# Substitutions in a minibinder against CheD

The target was the bacterial probable chemoreceptor glutamine deamidase CheD.

Target sequence: MTEPLPDLRVKVADYAVGIGPQVISTIGLGSCVAIALYDRQARIGGLAHILLPSQSMSREITNPAKFPETIIPIMVQEMIALGTRNAAAIRARIAGGASMFGNLVSATGINVGERNVIAVRDVLTERGIPLDAEDTGLDYGRSVYFHLHDGRVEVRSLRRGNRDL

Starting binder: MDDDENSMRLEYPSGERFLIRREGPDEYSVRATSTDADGNVTVKTKRMPKEDLLIEARQLRGIYRSSTGKASEEFVKALEEVIDRVLRQ

Co-folded model of the target and the binder:
């Protein structure tokens, strides 16, 4: 008799790697991006809730989960340690990168959400991880529920309802 | 700085000024005022649910906690007050 594995909850600038029956969730994506990495064969996945596009935008850089460049390789390595055969087995889906104040900020203002999405796409491309779907940008909050038994990335939104990636 | 129990002020380190007003139990408006080089004033207003305001305020707080400077520290303090007041409402 074994206890079921707990579902995992990821906060801002944090991540988790899990297996088969687990659900990994992250609540309250604005400008942040949720990065879901999945190995369909092994049913192993990781979810990160990144905050900033690069280390150059932060005075504190000791938390790798803040940035896509640092957290994506860490999640890949943890997935391999759990049983993913190699990085080629991994595919990505992403959500977030909104700006609720976007239309209100001057044209010269920084759109951190947009920059986060670009940075995530660039890191995934550089590392050869295919991006299969995204639900990014616009001006509303999202939450993600990543179902590891089949790889379904459920995106919930108060204003736009729910969808799967 | 505080106007009344239903409104809050927020100023970005870059100087943009926002007035946040409660319009109903789960609805807020955000009004930005800017002045161009010719002195023309532009006012833009957007409405959003309470949840989206809290998400934006919390994520801006996280971003600007990673920054340096007095203006960023003041912005973080203002965001904390917005979050606290919205949660109390």
């Amino acid at each position: 008799m074994t206890e079921p594995l707990p579902d995992l909850r990821v906060k801002v600038a944090d991540y988790a790697v899990g297996i088969g029956p687990q659900v990994i969730s992250t609540i309250g994506l604005g400008s942040c991006v949720a990065i879901a990495l999945y190995d369909r064969q092994a049913r192993i996945g990781g979810l990160a809730h990144i905050l900033l596009p690069s280390q150059s935008m932060s005075r504190e850089i000791t938390n790798p989960a803040k940035f896509p460049e640092t957290i994506i390789p860490i999640m890949v390595q943890e997935m391999i340690a759990l049983g993913t055969r190699n990085a080629a087995a991994i595919r990505a889906r992403i959500a977030g990168g909104a700006s609720m104040f976007g239309n209100l900020v001057s044209a010269t203002g920084i759109n951190v959400g947009e920059r986060n999405v670009i940075a995530v796409r660039d890191v995934l491309t550089e590392r050869g991880i295919p991006l299969d779907a995204e639900d990014t940008g616009l001006d509303y909050g999202r939450s993600v529920y990543f179902h590891l038994h089949d790889g379904r990335v459920e995106v919930r939104s108060l204003r736009r309802g729910n969808r799967d990636l | 700085m505080d106007d009344d129990e239903n409104s809050m002020r927020l100023e970005y380190p870059s100087g943009e000024r926002f007035l946040i007003r409660r319009e109903g139990p789960d609805e807020y408006s955000v009004r930005a005022t800017s002045t161009d080089a010719d002195g023309n004033v532009t006012v833009k207003t957007k409405r959003m649910p309470k949840e989206d305001l809290l998400i934006e305020a919390r994520q801006l707080r996280g971003i600007y906690r990673s920054s340096t400077g007095k203006a960023s520290e003041e912005f973080v303090k203002a965001l904390e007050e917005v979050i606290d007041r919205v949660l109390r409402q």

All structures and binding changes described here were computed predictions, not measurements.

## Trial 1

The binder received valine in place of Phe18 and asparagine in place of Glu56. Phe18 had rested against target Phe101, Leu104 and Val105, and Glu56 against target Met100 and Phe101. Adding these substitutions was predicted to weaken binding.

Asn56 kept the glutamate's contacts, but Val18 only grazed target Val105, suggesting that the lost aromatic surface mattered, although neither change was tested alone.

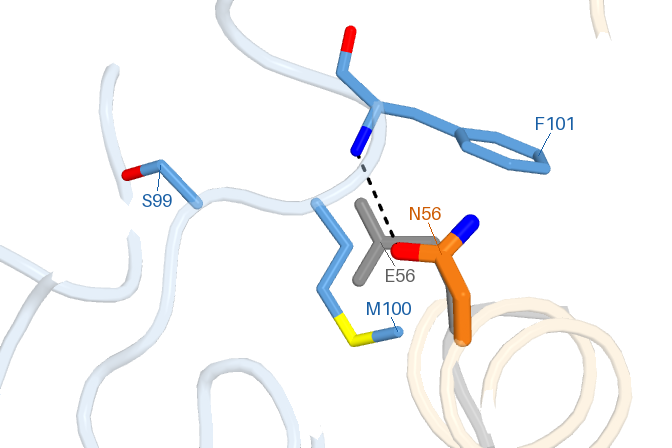
Asparagine (orange) in place of Glu56 (gray), with target Ser99, Met100 and Phe101 (blue). Here and below, any dashes link polar atoms that lie close in one sampled model; the text follows the consensus of the predictions, so the two can differ.

## Trial 2

Methionine went in place of Val30, which touched target Phe101 and Leu104, and serine in place of Asp52, which hydrogen-bonded to target Gly141 and formed a salt bridge with Arg159. The prediction for this pair: a far worse binder.

The variant could not be placed reliably on CheD. Crowding by methionine or loss of the aspartate's polar bonds could have been responsible.

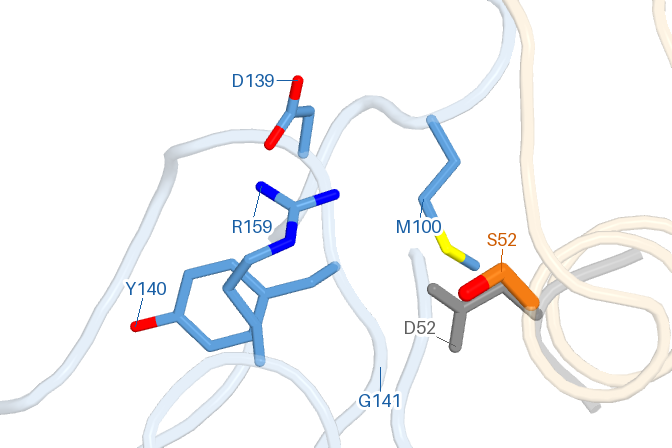
Serine in place of Asp52, with target Met100, Tyr140, Gly141 and Arg159.

## Trial 3

This trial put phenylalanine in place of Thr45, which hardly reached target Leu104, and methionine in place of Gln59. The glutamine had hydrogen-bonded to target His49 and the backbone of Gly28, Gly30, Ser31 and Cys32. Binding-wise, the variant was modelled as impaired.

Phe45 stayed peripheral, while Met59 touched target Val12 and Cys32 without hydrogen bonds. Removing an amide from this polar site was the likelier cause.

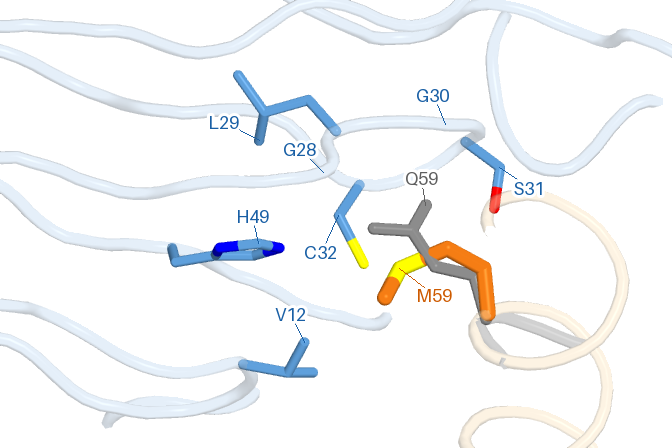
Methionine in place of Gln59, with target Val12, Gly28 to Cys32 and His49.

## Trial 4

Phenylalanine was tried in place of Ile55, a first-helix residue lying against target Gly28, Leu29 and Met100. For this variant, predicted affinity declined sharply.

No dependable bound structure emerged. The ring may have been too bulky for a spot so near the target's backbone.

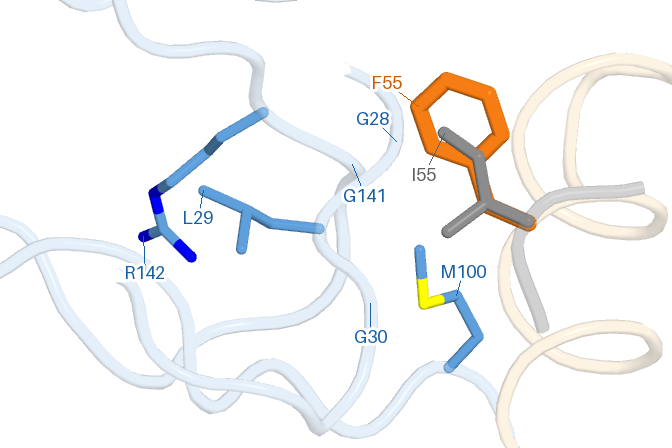
Phenylalanine in place of Ile55, with target Gly28, Leu29 and Met100.

## Trial 5

Histidine in place of Ile55, at that same spot, came with phenylalanine in place of Ile63, which contacted target Leu51, Leu52 and Val112. Adding both was expected to make binding far weaker.

The binding arrangement was again uncertain. This fitted poor tolerance of rings at binder position 55, though Phe63 may have contributed.

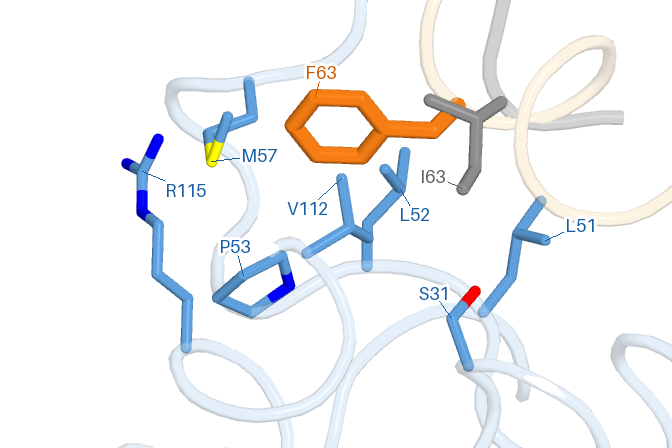
Phenylalanine in place of Ile63, with target Leu51, Leu52 and Val112.

## Trial 6

The binder took proline in place of Glu56, which touched target Met100 and hydrogen-bonded to the Phe101 backbone. Proline here: a far worse predicted binder.

The complex could not be modelled with confidence. Proline lacks the backbone hydrogen that a helix relies on, so it probably distorted the binder's first helix.

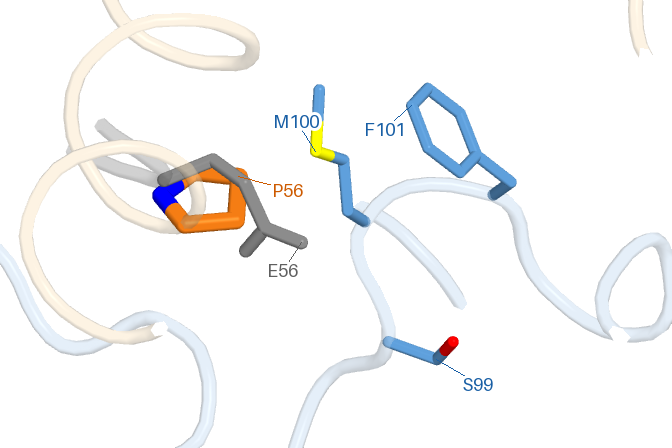
Proline in place of Glu56, with target Ser99, Met100 and Phe101.

## Trial 7

Glycine went in place of Leu53, which leaned on target Phe101, and glutamate in place of Lys70, a second-helix residue without lasting target contact. In computed binding, the variant was improved, and it replaced the starting design as the parent.

Gly53 scarcely reached target Phe101, but binder Ile20 now met that ring, and binder Phe18 and Ala32 reached target Gly102 and Val105, respectively. Other contacts, including hydrogen bonds, were lost, so the structure neither clearly explained the gain nor singled out one substitution.

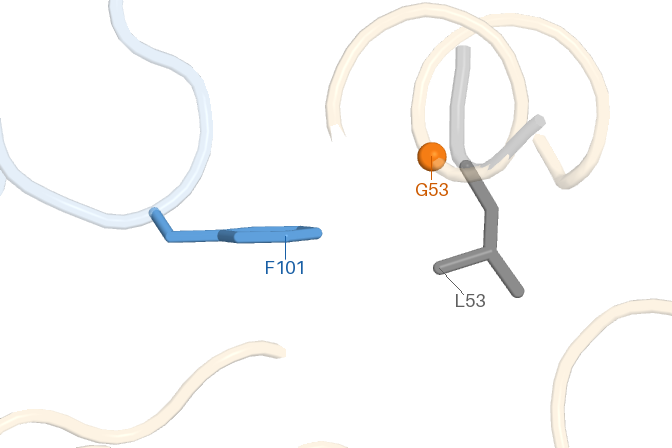
Glycine in place of Leu53, with target Phe101.

## Trial 8

Next came tryptophan in place of Lys46, a fourth-strand residue that touched target Leu104 and formed a salt bridge with Asp139. For this variant, modelled affinity declined.

Trp46 lay against target Asn103 instead, and binder Val30 lost target Leu104. The neutral ring could not replace the charge pairing and probably disturbed nearby packing.

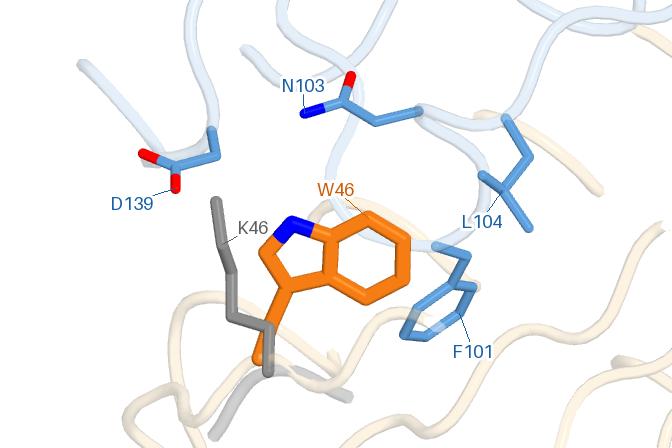
Tryptophan in place of Lys46, with target Asn103, Leu104 and Asp139.

## Trial 9

Serine went in place of Phe18, then touching target Phe101 and Gly102, and methionine in place of Asp52, the partner of target Gly141 and Arg159. The two together: a much worse binder, by prediction.

Ser18 hydrogen-bonded to the target's Phe101 backbone, while Met52 touched target Gly141 and Leu158 without polar bonds. Losing the ring, the carboxylate or both plausibly explained the drop.

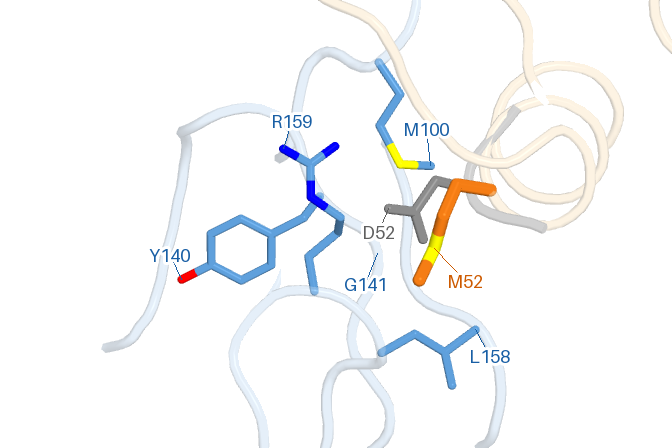
Methionine in place of Asp52, with target Gly141, Leu158 and Arg159.

## Trial 10

Asparagine was put in place of Gln59, whose amide bonded to target His49 and the loop from Gly28 to Cys32. Adding this substitution was predicted to make binding far tighter, and the variant became the parent.

Asn59 kept the hydrogen bonds to the loop's backbone but let go of target His49 and Leu29. Binder Ile55 gained contact with target Gly141, and binder Ser66 bonded to target Lys66. The same amide on a shorter side chain may have let the helix settle more comfortably.

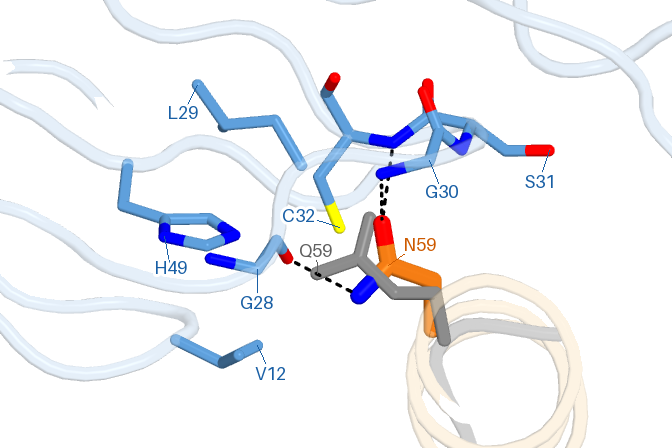
Asparagine in place of Gln59, with target Gly28 to Cys32 and His49.

## Trial 11

Leucine returned in place of Gly53, which only brushed target Phe101. Binding-wise, the variant was predicted to be improved, and it became the parent.

Binder Leu53 and Tyr12 both regained target Phe101, while binder Ile20 and Tyr28 lost it. Leucine probably helped by covering the ring and steadying the helix. This cast doubt on glycine's part in trial 7, although the parent had since changed.

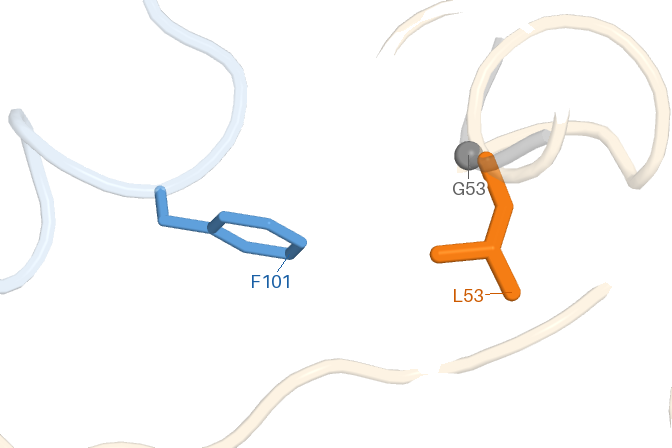
Leucine in place of Gly53, with target Phe101.

## Trial 12

Methionine went in place of Lys44, beside target Leu104, and glutamate in place of Pro49, beside target Leu158 and Arg159. Predicted affinity held about steady, and the parent was retained.

Met44 still touched target Leu104, suggesting that a nonpolar chain sufficed there. Glu49 kept only target Leu158, and binder Asp52 lost its salt bridge, which therefore seemed dispensable in this variant.

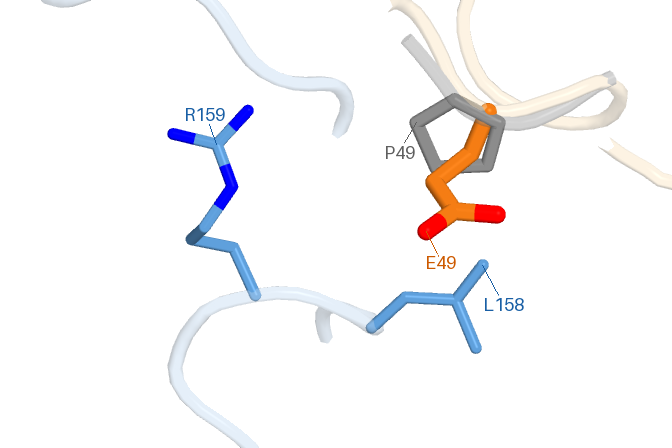
Glutamate in place of Pro49, with target Leu158 and Arg159.

## Trial 13

Isoleucine was tried in place of Ser14, a loop residue in faint contact with target Ile110. Adding it was expected to weaken binding.

Ile14 merely skimmed target Ser106. Binder Glu16 gained contacts with that serine, but both it and binder Phe18 lost target Ile110, and binder Tyr12 lost target Phe101. The branched side chain may have reshaped the loop and shifted its neighbors.

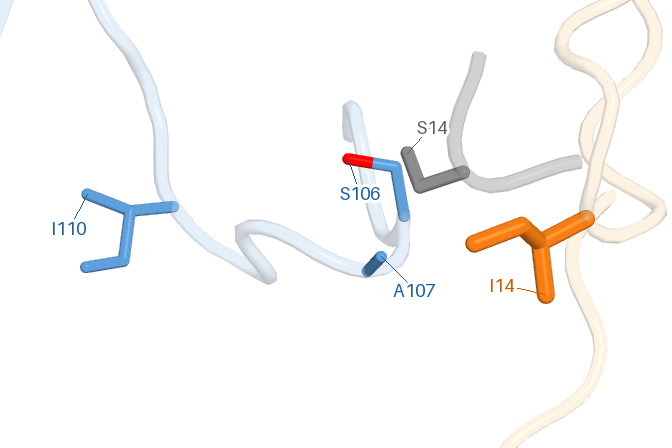
Isoleucine in place of Ser14, with target Ser106, Ala107 and Ile110.

## Trial 14

The second helix received tyrosine in place of Glu73, which just reached target Arg59. Tyrosine here: essentially no change in predicted binding, so the parent stayed.

Tyr73 made no persistent target contact, as would suit a peripheral position.

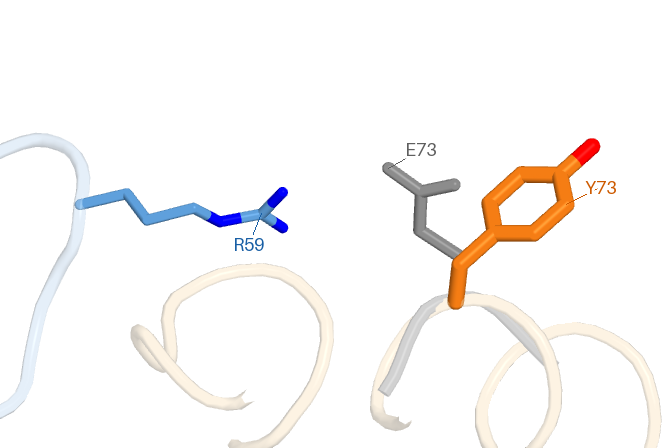
Tyrosine in place of Glu73, with target Arg59.

## Trial 15

Alanine went in place of Glu16, which touched target Ala107 and Ile110, and leucine in place of Ser66, which touched target Ser58 and hydrogen-bonded to target Arg59 and Lys66. In modelled binding, the variant was about unchanged, and it was not carried forward.

Ala16 retained target Ile110. Leu66 kept the backbone bond to target Arg59 and traded the other hydrogen bond for packing against target Leu52 and Lys66, perhaps an even exchange.

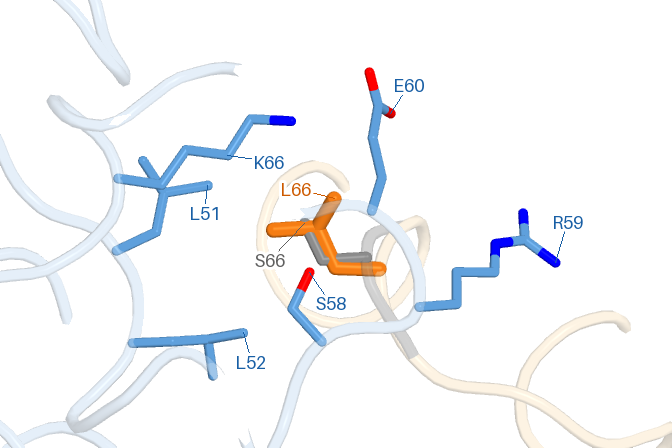
Leucine in place of Ser66, with target Leu52, Ser58, Arg59 and Lys66.

## Trial 16

Arginine went in place of Phe18, which covered target Phe101, Leu104, Val105 and Ile110, and isoleucine in place of Glu56, by then hydrogen-bonded to target Ser31. For this variant, computed affinity declined steeply.

Arg18 made little contact with the hydrophobic patch, and Ile56 kept target Met100 and Phe101 but lost the Ser31 bonds. Either mismatch in polarity could have contributed.

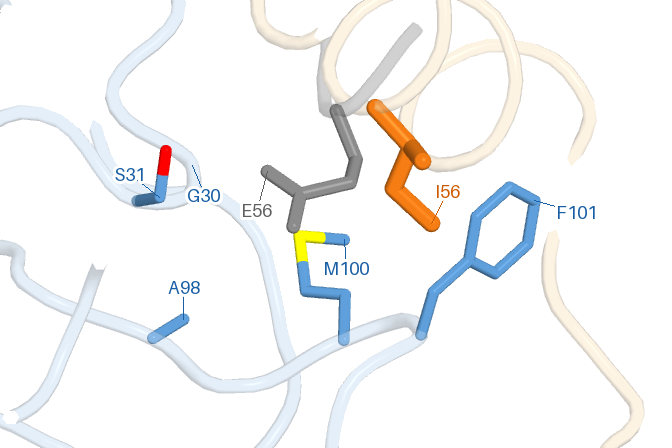
Isoleucine in place of Glu56, with target Ser31, Met100 and Phe101.

## What the predictions favored

The best design came from trial 11 and was predicted to bind far better than the start. It carried asparagine in place of Gln59 and glutamate in place of Lys70, the latter never tested alone.

Final binder: MDDDENSMRLEYPSGERFLIRREGPDEYSVRATSTDADGNVTVKTKRMPKEDLLIEARNLRGIYRSSTGEASEEFVKALEEVIDRVLRQ

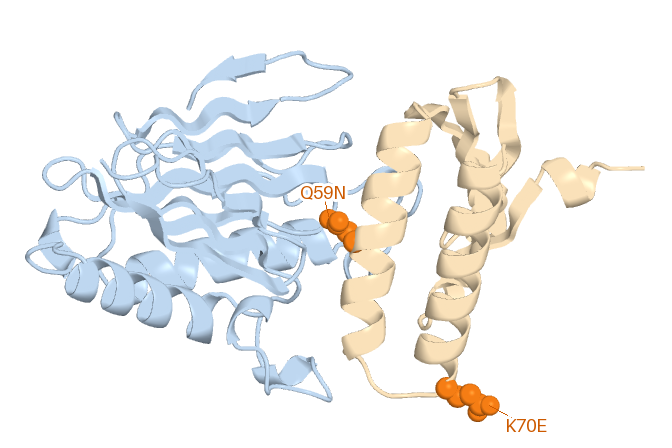
The final complex, with CheD pale blue, the binder pale orange and the changed side chains, Asn59 and Glu70, as orange spheres.

Most clearly, the predictions favored a short amide at binder position 59, bonding to the target backbone between Gly28 and Cys32. They also favored hydrophobic cover for the patch around target Phe101 and Leu104, supplied by binder Phe18, Val30 and Leu53, with aliphatic Ile55 and Ile63 seating the first helix. Binder Lys46 suited target Asp139, and acidic Asp52 and Glu56 appeared useful for hydrogen bonding, though that evidence came mostly from paired substitutions.

The predictions disfavored rings at binder position 55, proline at 56, tryptophan at 46 and isoleucine at 14, as well as every pair that removed Phe18 or Asp52. Positions 16, 44, 49, 66 and 73 tolerated the substitutions tried, without predicted benefit.